The target is a GOLD domain-containing protein from Flavobacteriaceae.

Target sequence: MKSISLIALFTLHLSFTACKTDDTPNDIICTLEYVYGLNVTLIDATNSNKITEDITVVATDGNYEEILTLGVDSFFGAGERAGTYTITITSANYQTYVSNPIELDANECHVIPKVIEITLQPI

Starting nanobody, numbered sequentially along its chain: QWQLVESGGGLVQAGGSLRLSCTASGFTVSDALIGWYRQTAGNEREWVAFIFTDGRTSYADSVKGRFTISRDNAKNTVYLQMNSLKPEDTAVYYCAAAFPGIPEPSWGQGTPVTVSS

Backbone model:
């Protein structure tokens, strides 16, 4: 419960909300990279190991549907695509999981990634 | 082999227009983040515009309202329409693509644009 106080680096960011002058040009520099909006790590509830095999992770946004791609040990998707996503996880070895809606925003340059950890209960 | 080839650069008077083209081979332009960058001698490449996989577009403040990026999927080509050109727009213009799961972007060869006063 107290780990959120480390996000009080957020308090250092409050100084970043200080006034900007509107009289100066403000060019945004956008990096040339493909940014995934969803980064999903799956955890076995009984042993805390990461789950990467025999599992399907689907992100949906209305009629849009995408099967997330396994990287090293996490699942990625919603590349450069903002939206409101629901994640559905199915497996022969784990109970089906359906997330609450996840708001994925973008700025002028990229989607803003959501890093998500989901704990799954074995069947 | 993924390739990007720019064309359409040249010499134009201030206030004029040019359309740059970026034709891709080896991949489908709607599957990548495609952008235009520009570079003057001795400086870093400056971002100009993006077109995203979902068709959203974004622009640097210095070109908003004057430049338009667009995509023609049938021709596998991205365009940069440059209107109301200024001498400050003089640069080599590069088309570039970023791909899922690949850290290194692909760059075209560049097409020089000179805007005379």
């Amino acid at each position: 419960m107290k780990s959120i106080s480390l996000i009080a680096l957020f308090t250092l960011h409050l100084s970043f909300t200080a006034c900007k002058t509107d009289d100066t040009p403000n060019d945004i520099i956008c990096t040339l990279e493909y940014v995934y909006g969803l980064n999903v790590t799956l955890i076995d509830a009984t042993n805390s190991n990461k789950i990467t095999e025999d599992i399907t992770v689907v992100a949906t946004d209305g009629n849009y549907e995408e099967i997330l791609t396994l990287g090293v040990d996490s699942f990625f998707g919603a590349g450069e695509r903002a939206g409101t996503y629901t994640i559905t996880i199915t497996s022969a070895n784990y109970q089906t999981y359906v997330s609450n809606p996840i708001e994925l925003d973008a700025n002028e340059c990229h989607v803003i990634p959501k890093v998500i950890e989901i704990t799954l209960q074995p069947i | 082999q993924w390739q990007l080839v720019e064309s359409g650069g040249g010499l134009v008077q201030a206030g004029g227009s040019l359309r740059l083209s970026c034709t891709a081979s080896g991949f489908t332009v709607s599957d990548a983040l495609i952008g235009w960058y520009r570079q003057t001698a001795g400086n870093e490449r400056e971002w100009v515009a993006f077109i995203f996989t979902d068709g959203r577009t974004s622009y640097a403040d210095s070109v908003k309202g004057r430049f338009t990026i667009s995509r023609d999927n049938a021709k596998n080509t991205v365009y940069l329409q440059m209107n109301s050109l200024k001498p400050e727009d003089t640069a080599v213009y590069y088309c570039a693509a970023a791909f899922p799961g690949i850290p290194e972007p692909s760059w075209g060869q560049g097409t020089p644009v000179t805007v005379s006063s």

Every structure and binding change described here is a computed prediction, not a measurement.

## Mutant 1: Ser58 to Asn

The binder's Ser58, in CDR2, rests against target Glu108 and hydrogen-bonds to its backbone. Swapping it for Asn is predicted to render the binder far less potent than the reference (the best design so far, here the starting one). No reliable binding pose emerges. Asn can also form hydrogen bonds, but may be too long for this spot.

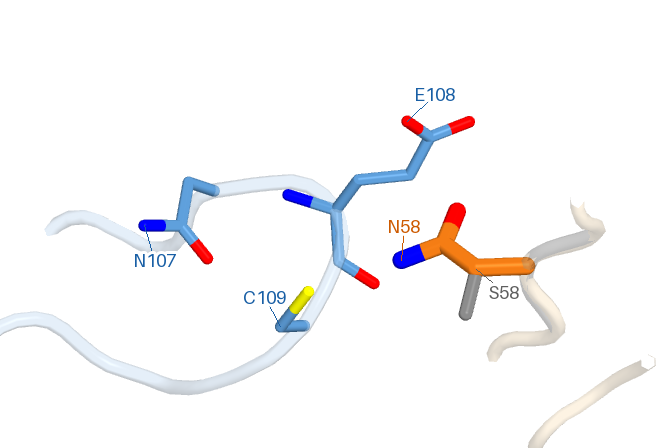
Ser58 to Asn laid onto the reference pose, with the old side chain gray, the new one orange and target Asn107, Glu108 and Cys109 blue. Here and below, any dashes link polar atoms that lie close in one sampled model; the discussion ignores those that don't recur across predictions.

## Mutant 2: Leu33 to Gly

Leu33, in CDR1, only brushes target Glu33, Tyr34, Glu80 and His110. After the swap to Gly, the binder is expected to show a large loss in affinity, and its placement becomes uncertain. Light as its contacts are, Leu may fill space or support the binder's loops.

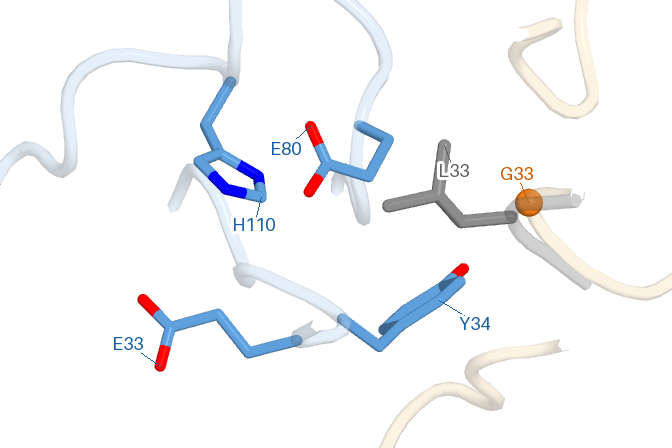
Leu33 to Gly on the reference pose, with target Glu33, Tyr34, Glu80 and His110.

## Mutant 3: Phe99 to Trp

Phe99, in CDR3, grazes target Tyr34. In the Trp mutant, the modelled interaction is about as strong as before, so the reference stays. Trp also just grazes that tyrosine, suggesting that the larger ring finds little extra surface.

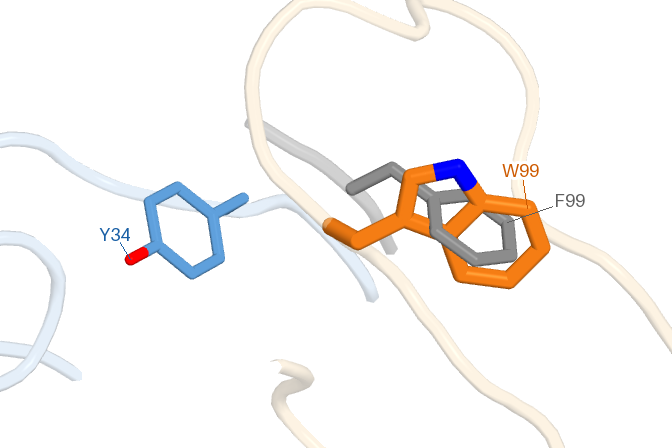
Phe99 to Trp beside target Tyr34.

## Mutant 4: Pro105 to Trp

Pro105, in CDR3, lies against target Leu32. The predicted effect of Trp on affinity is detrimental, and no dependable pose results. Proline's compact ring restricts the backbone, and may shape the loop around that leucine.

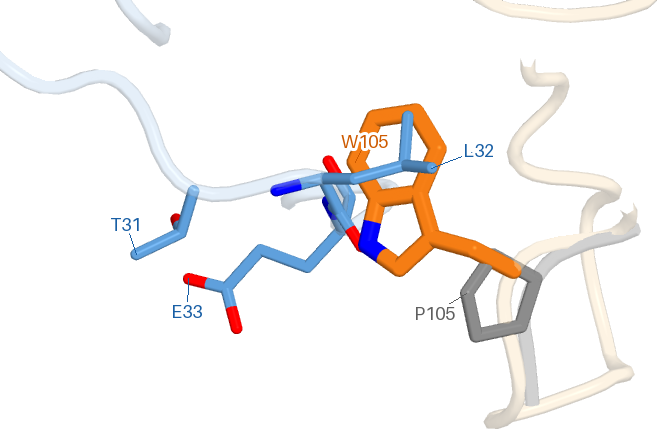
Pro105 to Trp on the reference pose, with target Thr31, Leu32 and Glu33.

## Mutant 5: Leu33 to Arg

This swap puts a positive charge where binder Leu33 skims target Glu33, Tyr34, Glu80 and His110. The mutant is computed to engage the target less strongly than the reference does.

Arg forms a salt bridge with target Glu80, touches target Leu32 and hydrogen-bonds to the backbones of target Leu32 and Glu33. However, binder Tyr37 loses its hydrogen bond to that leucine, and binder Ala98 loses its packing against both target Leu32 and Glu33. The new contacts apparently cost more than they bring.

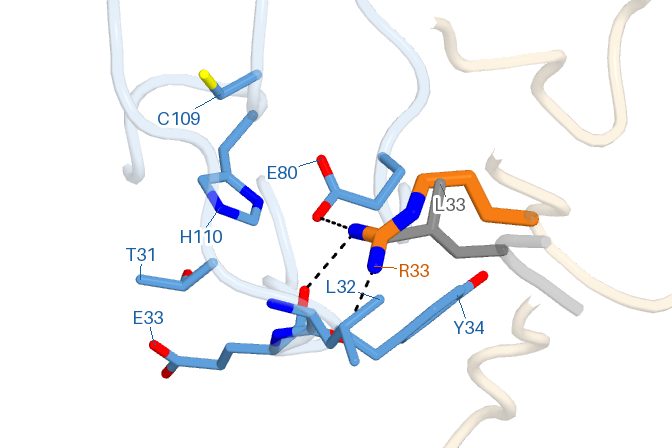
Leu33 to Arg among target residues including Leu32, Glu33 and Glu80.

## Mutant 6: Leu33 to Ile

Ile matches the size of binder Leu33, which lightly touches target Glu33, Tyr34, Glu80 and His110. The swap renders the binder far less potent in the prediction, with no convincing pose. Ile branches closer to the backbone, so shape probably matters beyond hydrophobicity.

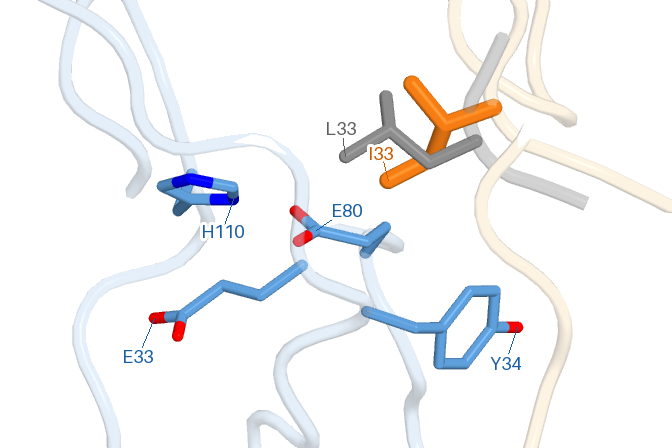
Leu33 to Ile with target Glu33, Tyr34, Glu80 and His110.

## Mutant 7: Ala96 to Trp

Ala96, at the base of CDR3, presses its methyl group against target Leu32. After the swap to Trp, predicted affinity falls sharply and the binder cannot be placed reliably. There is probably no room for a double ring.

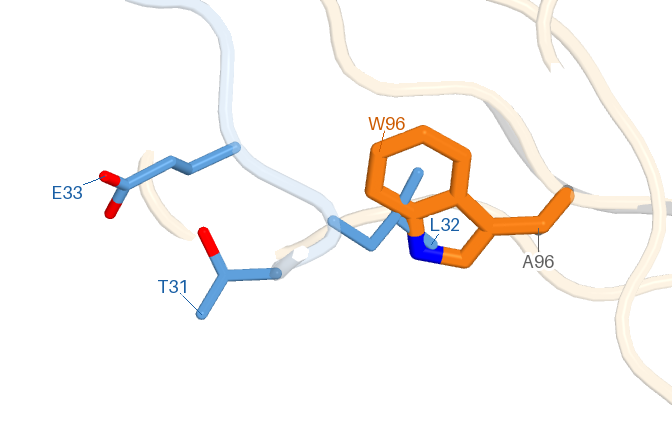
Ala96 to Trp on the reference pose, with target Thr31, Leu32 and Glu33.

## Mutant 8: Phe99 to Ile

Binder Phe99 makes only glancing contact with target Tyr34. In the Ile mutant, the predicted interaction is strengthened, and this becomes the reference. Ile has no consistent target contact, so contacts do not explain the gain. An effect on CDR3's shape is one possibility.

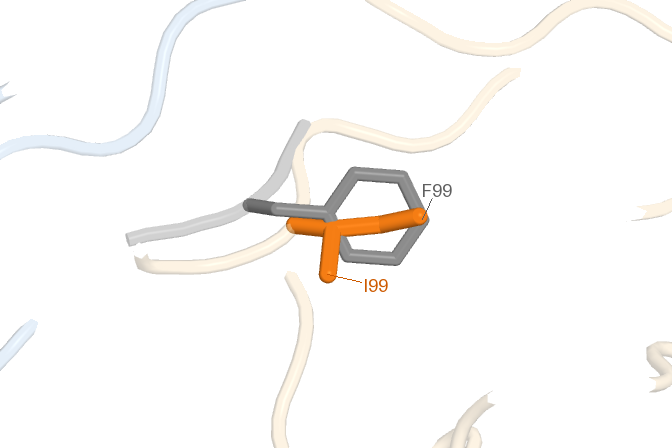
Phe99 to Ile, with the old binder laid onto the new pose and no target residue near enough to draw.

## Mutant 9: Ala96 to Phe

Here an aromatic ring is added where binder Ala96 meets target Leu32. The expected effect on affinity is severely detrimental, and the pose is unresolved. As with Trp, crowding is the likely cause.

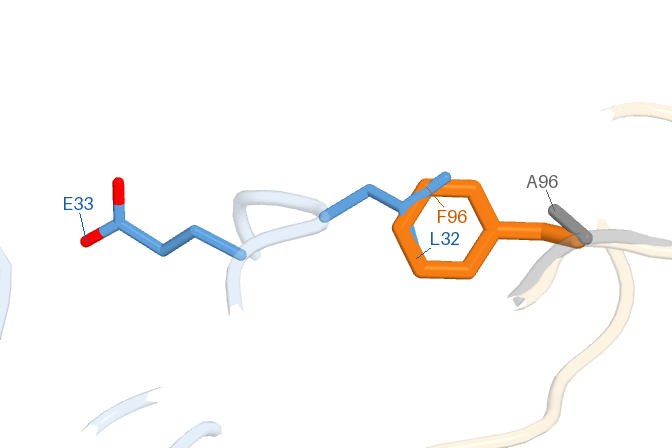
Ala96 to Phe on the reference pose, with target Leu32 and Glu33.

## Mutant 10: Pro100 to Tyr

Pro100, in CDR3, sits against target Tyr34. The Tyr mutant is predicted to engage the target less strongly than the reference does. It keeps that contact, reaches target Tyr36 and hydrogen-bonds to target Thr69. These additions do not explain the decline, which may reflect the loss of proline's stiffness.

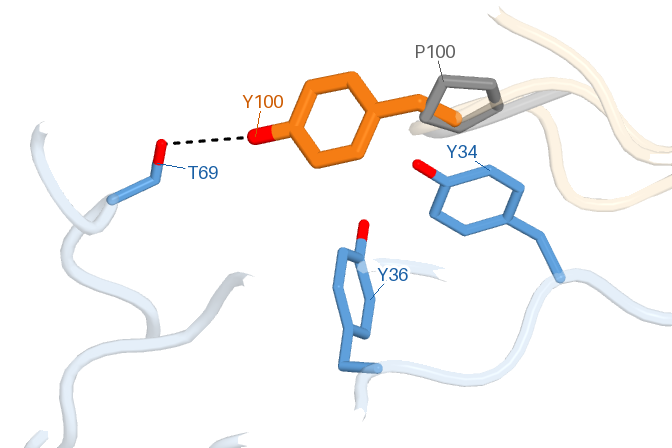
Pro100 to Tyr with target Tyr34, Tyr36 and Thr69.

## Mutant 11: Ala98 to Leu

Ala98, in CDR3, nestles against target Leu32, Glu33 and Tyr34. Leu is expected to render the binder much less potent, and yields no trustworthy pose. A longer side chain plausibly pushes this target loop away.

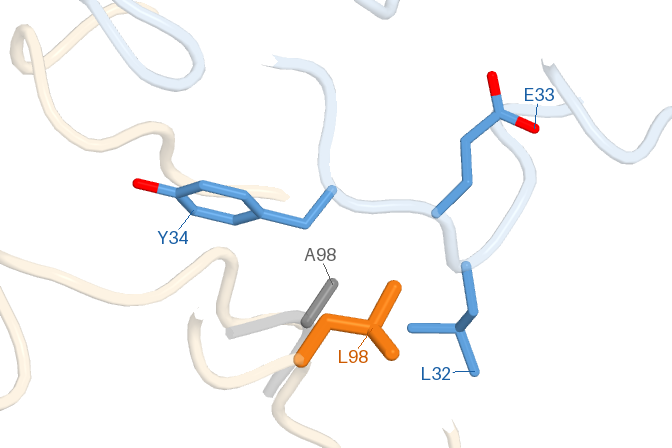
Ala98 to Leu with target Leu32, Glu33 and Tyr34.

## Mutant 12: Leu33 to Trp

In the current reference, binder Leu33 leans on target Glu80. After the swap to Trp, the binder shows a large loss in computed affinity and has no clear placement. Trp is probably too bulky for a site that seems to need leucine's particular shape.

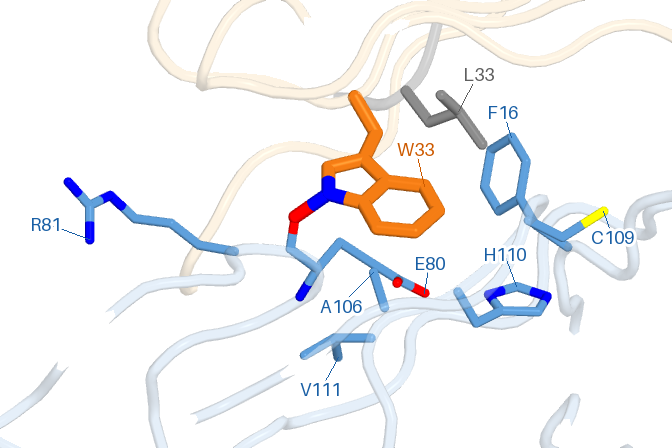
Leu33 to Trp among target residues including Glu80, Cys109 and His110.

## Mutant 13: Arg56 to Leu

Arg56, in CDR2, hydrogen-bonds to the backbone of target Glu80. In the Leu mutant, the modelled interaction is strengthened, and the swap joins Ile99 in the reference.

Leu itself makes no lasting target contact. Elsewhere, binder Phe50 now meets target Leu32, binder Phe52 meets target His110, and binder Thr53 forms a backbone-to-backbone hydrogen bond with target Glu80. Removing the long Arg may let CDR2 settle closer.

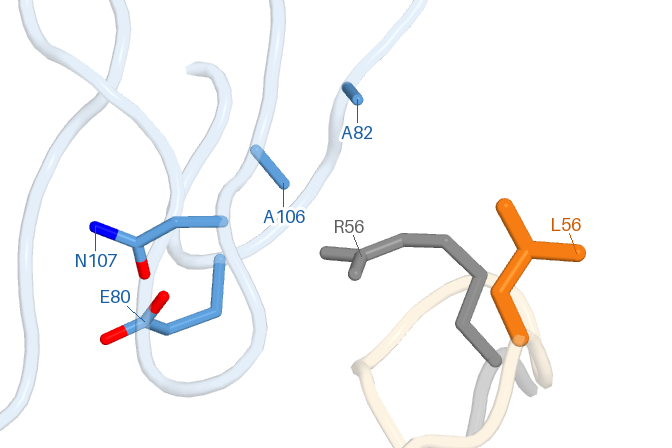
Arg56 to Leu with target Glu80, Ala82, Ala106 and Asn107.

## Mutant 14: Pro105 to Leu

Leu offers a more flexible hydrophobic side chain where binder Pro105 touches target Leu32. The predicted effect on affinity is strongly detrimental, with no credible pose. Hydrophobicity alone seems unable to replace the proline ring.

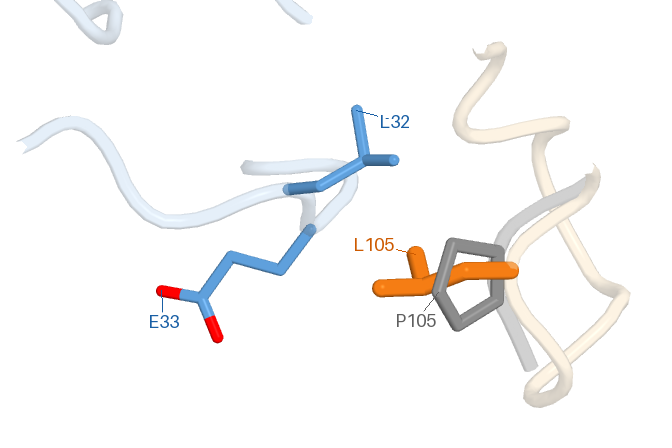
Pro105 to Leu on the reference pose, with target Leu32 and Glu33.

## Mutant 15: Pro105 to Tyr

Tyr brings an aromatic ring and a hydroxyl to binder Pro105's place against target Leu32. This mutant is computed to engage the target far less strongly than the reference does.

Tyr still touches that leucine and adds packing and a hydrogen bond with target Glu80, but the pose shifts. Target Arg81 gains a salt bridge with binder Asp31 and contact with binder Thr53, while binder Phe52 trades target Glu80 for Ala106. Binder Phe50 loses target Leu32, and Thr53 loses its hydrogen bond to the backbone of target Gly79. Fitting the ring in seems to unseat CDR2.

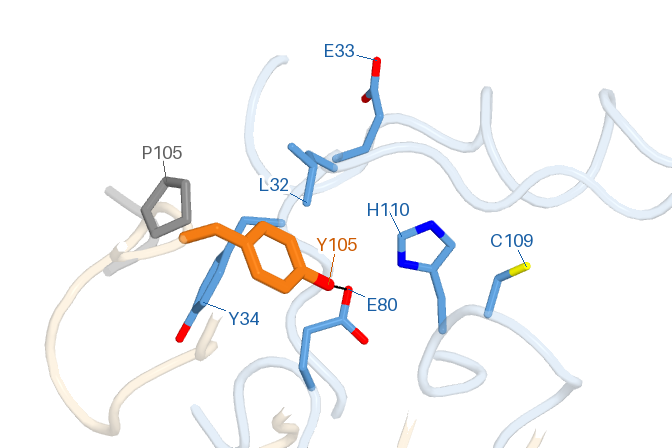
Pro105 to Tyr, with the old binder laid onto the new pose, near target Leu32, Glu80 and His110.

## Mutant 16: Asp54 to Gly

Asp54, in CDR2, rests against target Arg81. Gly is predicted to render the binder more potent, and is carried forward in the reference. It only skims target Glu80 and Arg81, but binder Phe52 gains contact with target Ala106, and binder Thr53 with target Glu80. Glycine's small size and backbone freedom may help these neighbours fit.

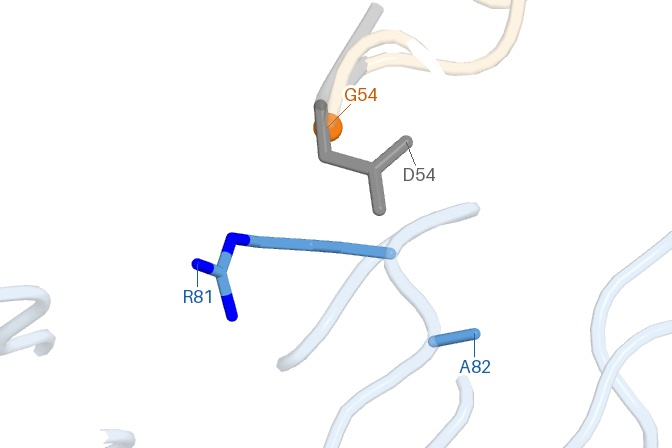
Asp54 to Gly with target Arg81 and Ala82.

## Mutant 17: Ala98 to Ile

Binder Ala98 still lies against target Leu32, Glu33 and Tyr34. After the swap to Ile, expected affinity drops far below that of the reference, and the pose is uncertain. Like Leu, Ile is probably too large here.

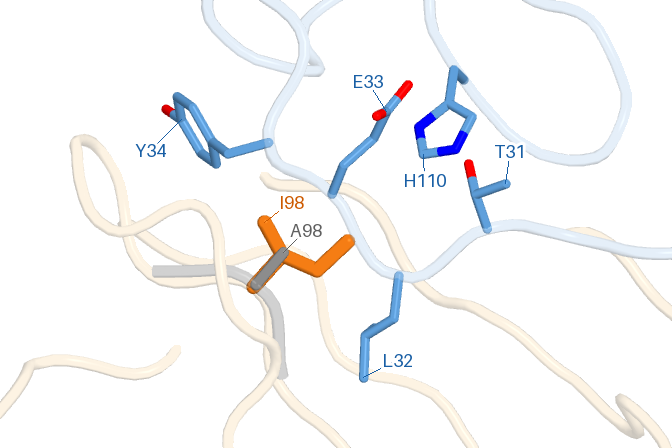
Ala98 to Ile on the reference pose, with target residues including Leu32, Glu33 and Tyr34.

## Mutant 18: Leu33 to Ile

This swap is now made in the updated reference, where binder Leu33 contacts target Glu80. The predicted interaction is greatly weakened, again without a reliable pose. The apparent need for leucine's shape survives the changes in CDR2 and CDR3.

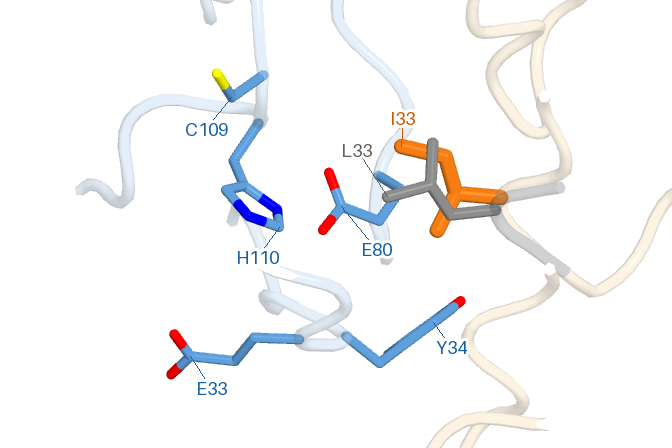
Leu33 to Ile with target Glu33, Tyr34, Glu80, Cys109 and His110.

## The best design

Mutant 16 ranks highest, combining Phe99 to Ile, Arg56 to Leu and Asp54 to Gly. It is predicted to bind far better than the starting nanobody, with a confidently modelled interface.

Final sequence: QWQLVESGGGLVQAGGSLRLSCTASGFTVSDALIGWYRQTAGNEREWVAFIFTGGLTSYADSVKGRFTISRDNAKNTVYLQMNSLKPEDTAVYYCAAAIPGIPEPSWGQGTPVTVSS

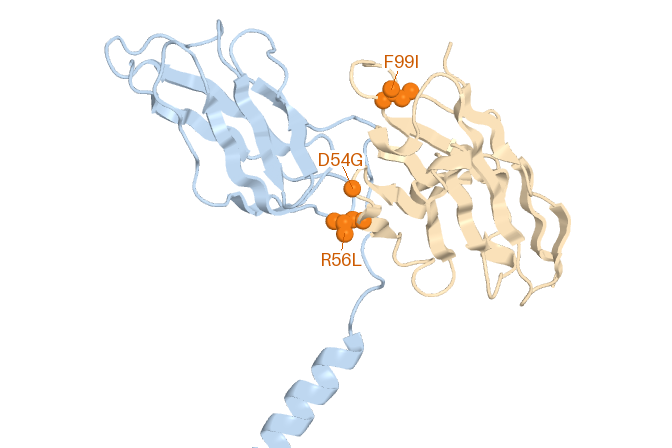
The whole final complex, with the target pale blue, the binder pale orange and the side chains that differ from the start as orange spheres.

## What this target wants

The predictions favor a close, largely hydrophobic fit to the target's loops. Target Leu32 is central, surrounded by binder Phe50, Ala96, Ala98, Pro105 and Trp107. The binder's aromatic Trp47, Phe50 and Phe52 cover a patch that includes target Ile28, Cys30, Glu80, Cys109 and His110. Binder Tyr37, Thr53 and Ser58 hydrogen-bond to the target backbone at Cys30, Gly79 and Glu80, and Glu108 respectively. The roles of the aromatic residues and Thr53 rest on modelled contacts alone, since none is swapped.

On the binder, the predictions favor keeping small Ala at 96 and 98, Pro at 100 and 105, short polar Ser at 58 and Leu at 33. They also favor Gly54, Leu56 and Ile99, which make little direct contact, the first two apparently by helping the rest of CDR2 fit. They disfavor added bulk against target Leu32 through Tyr34, and new hydrogen bonds or salt bridges that come at the expense of existing packing.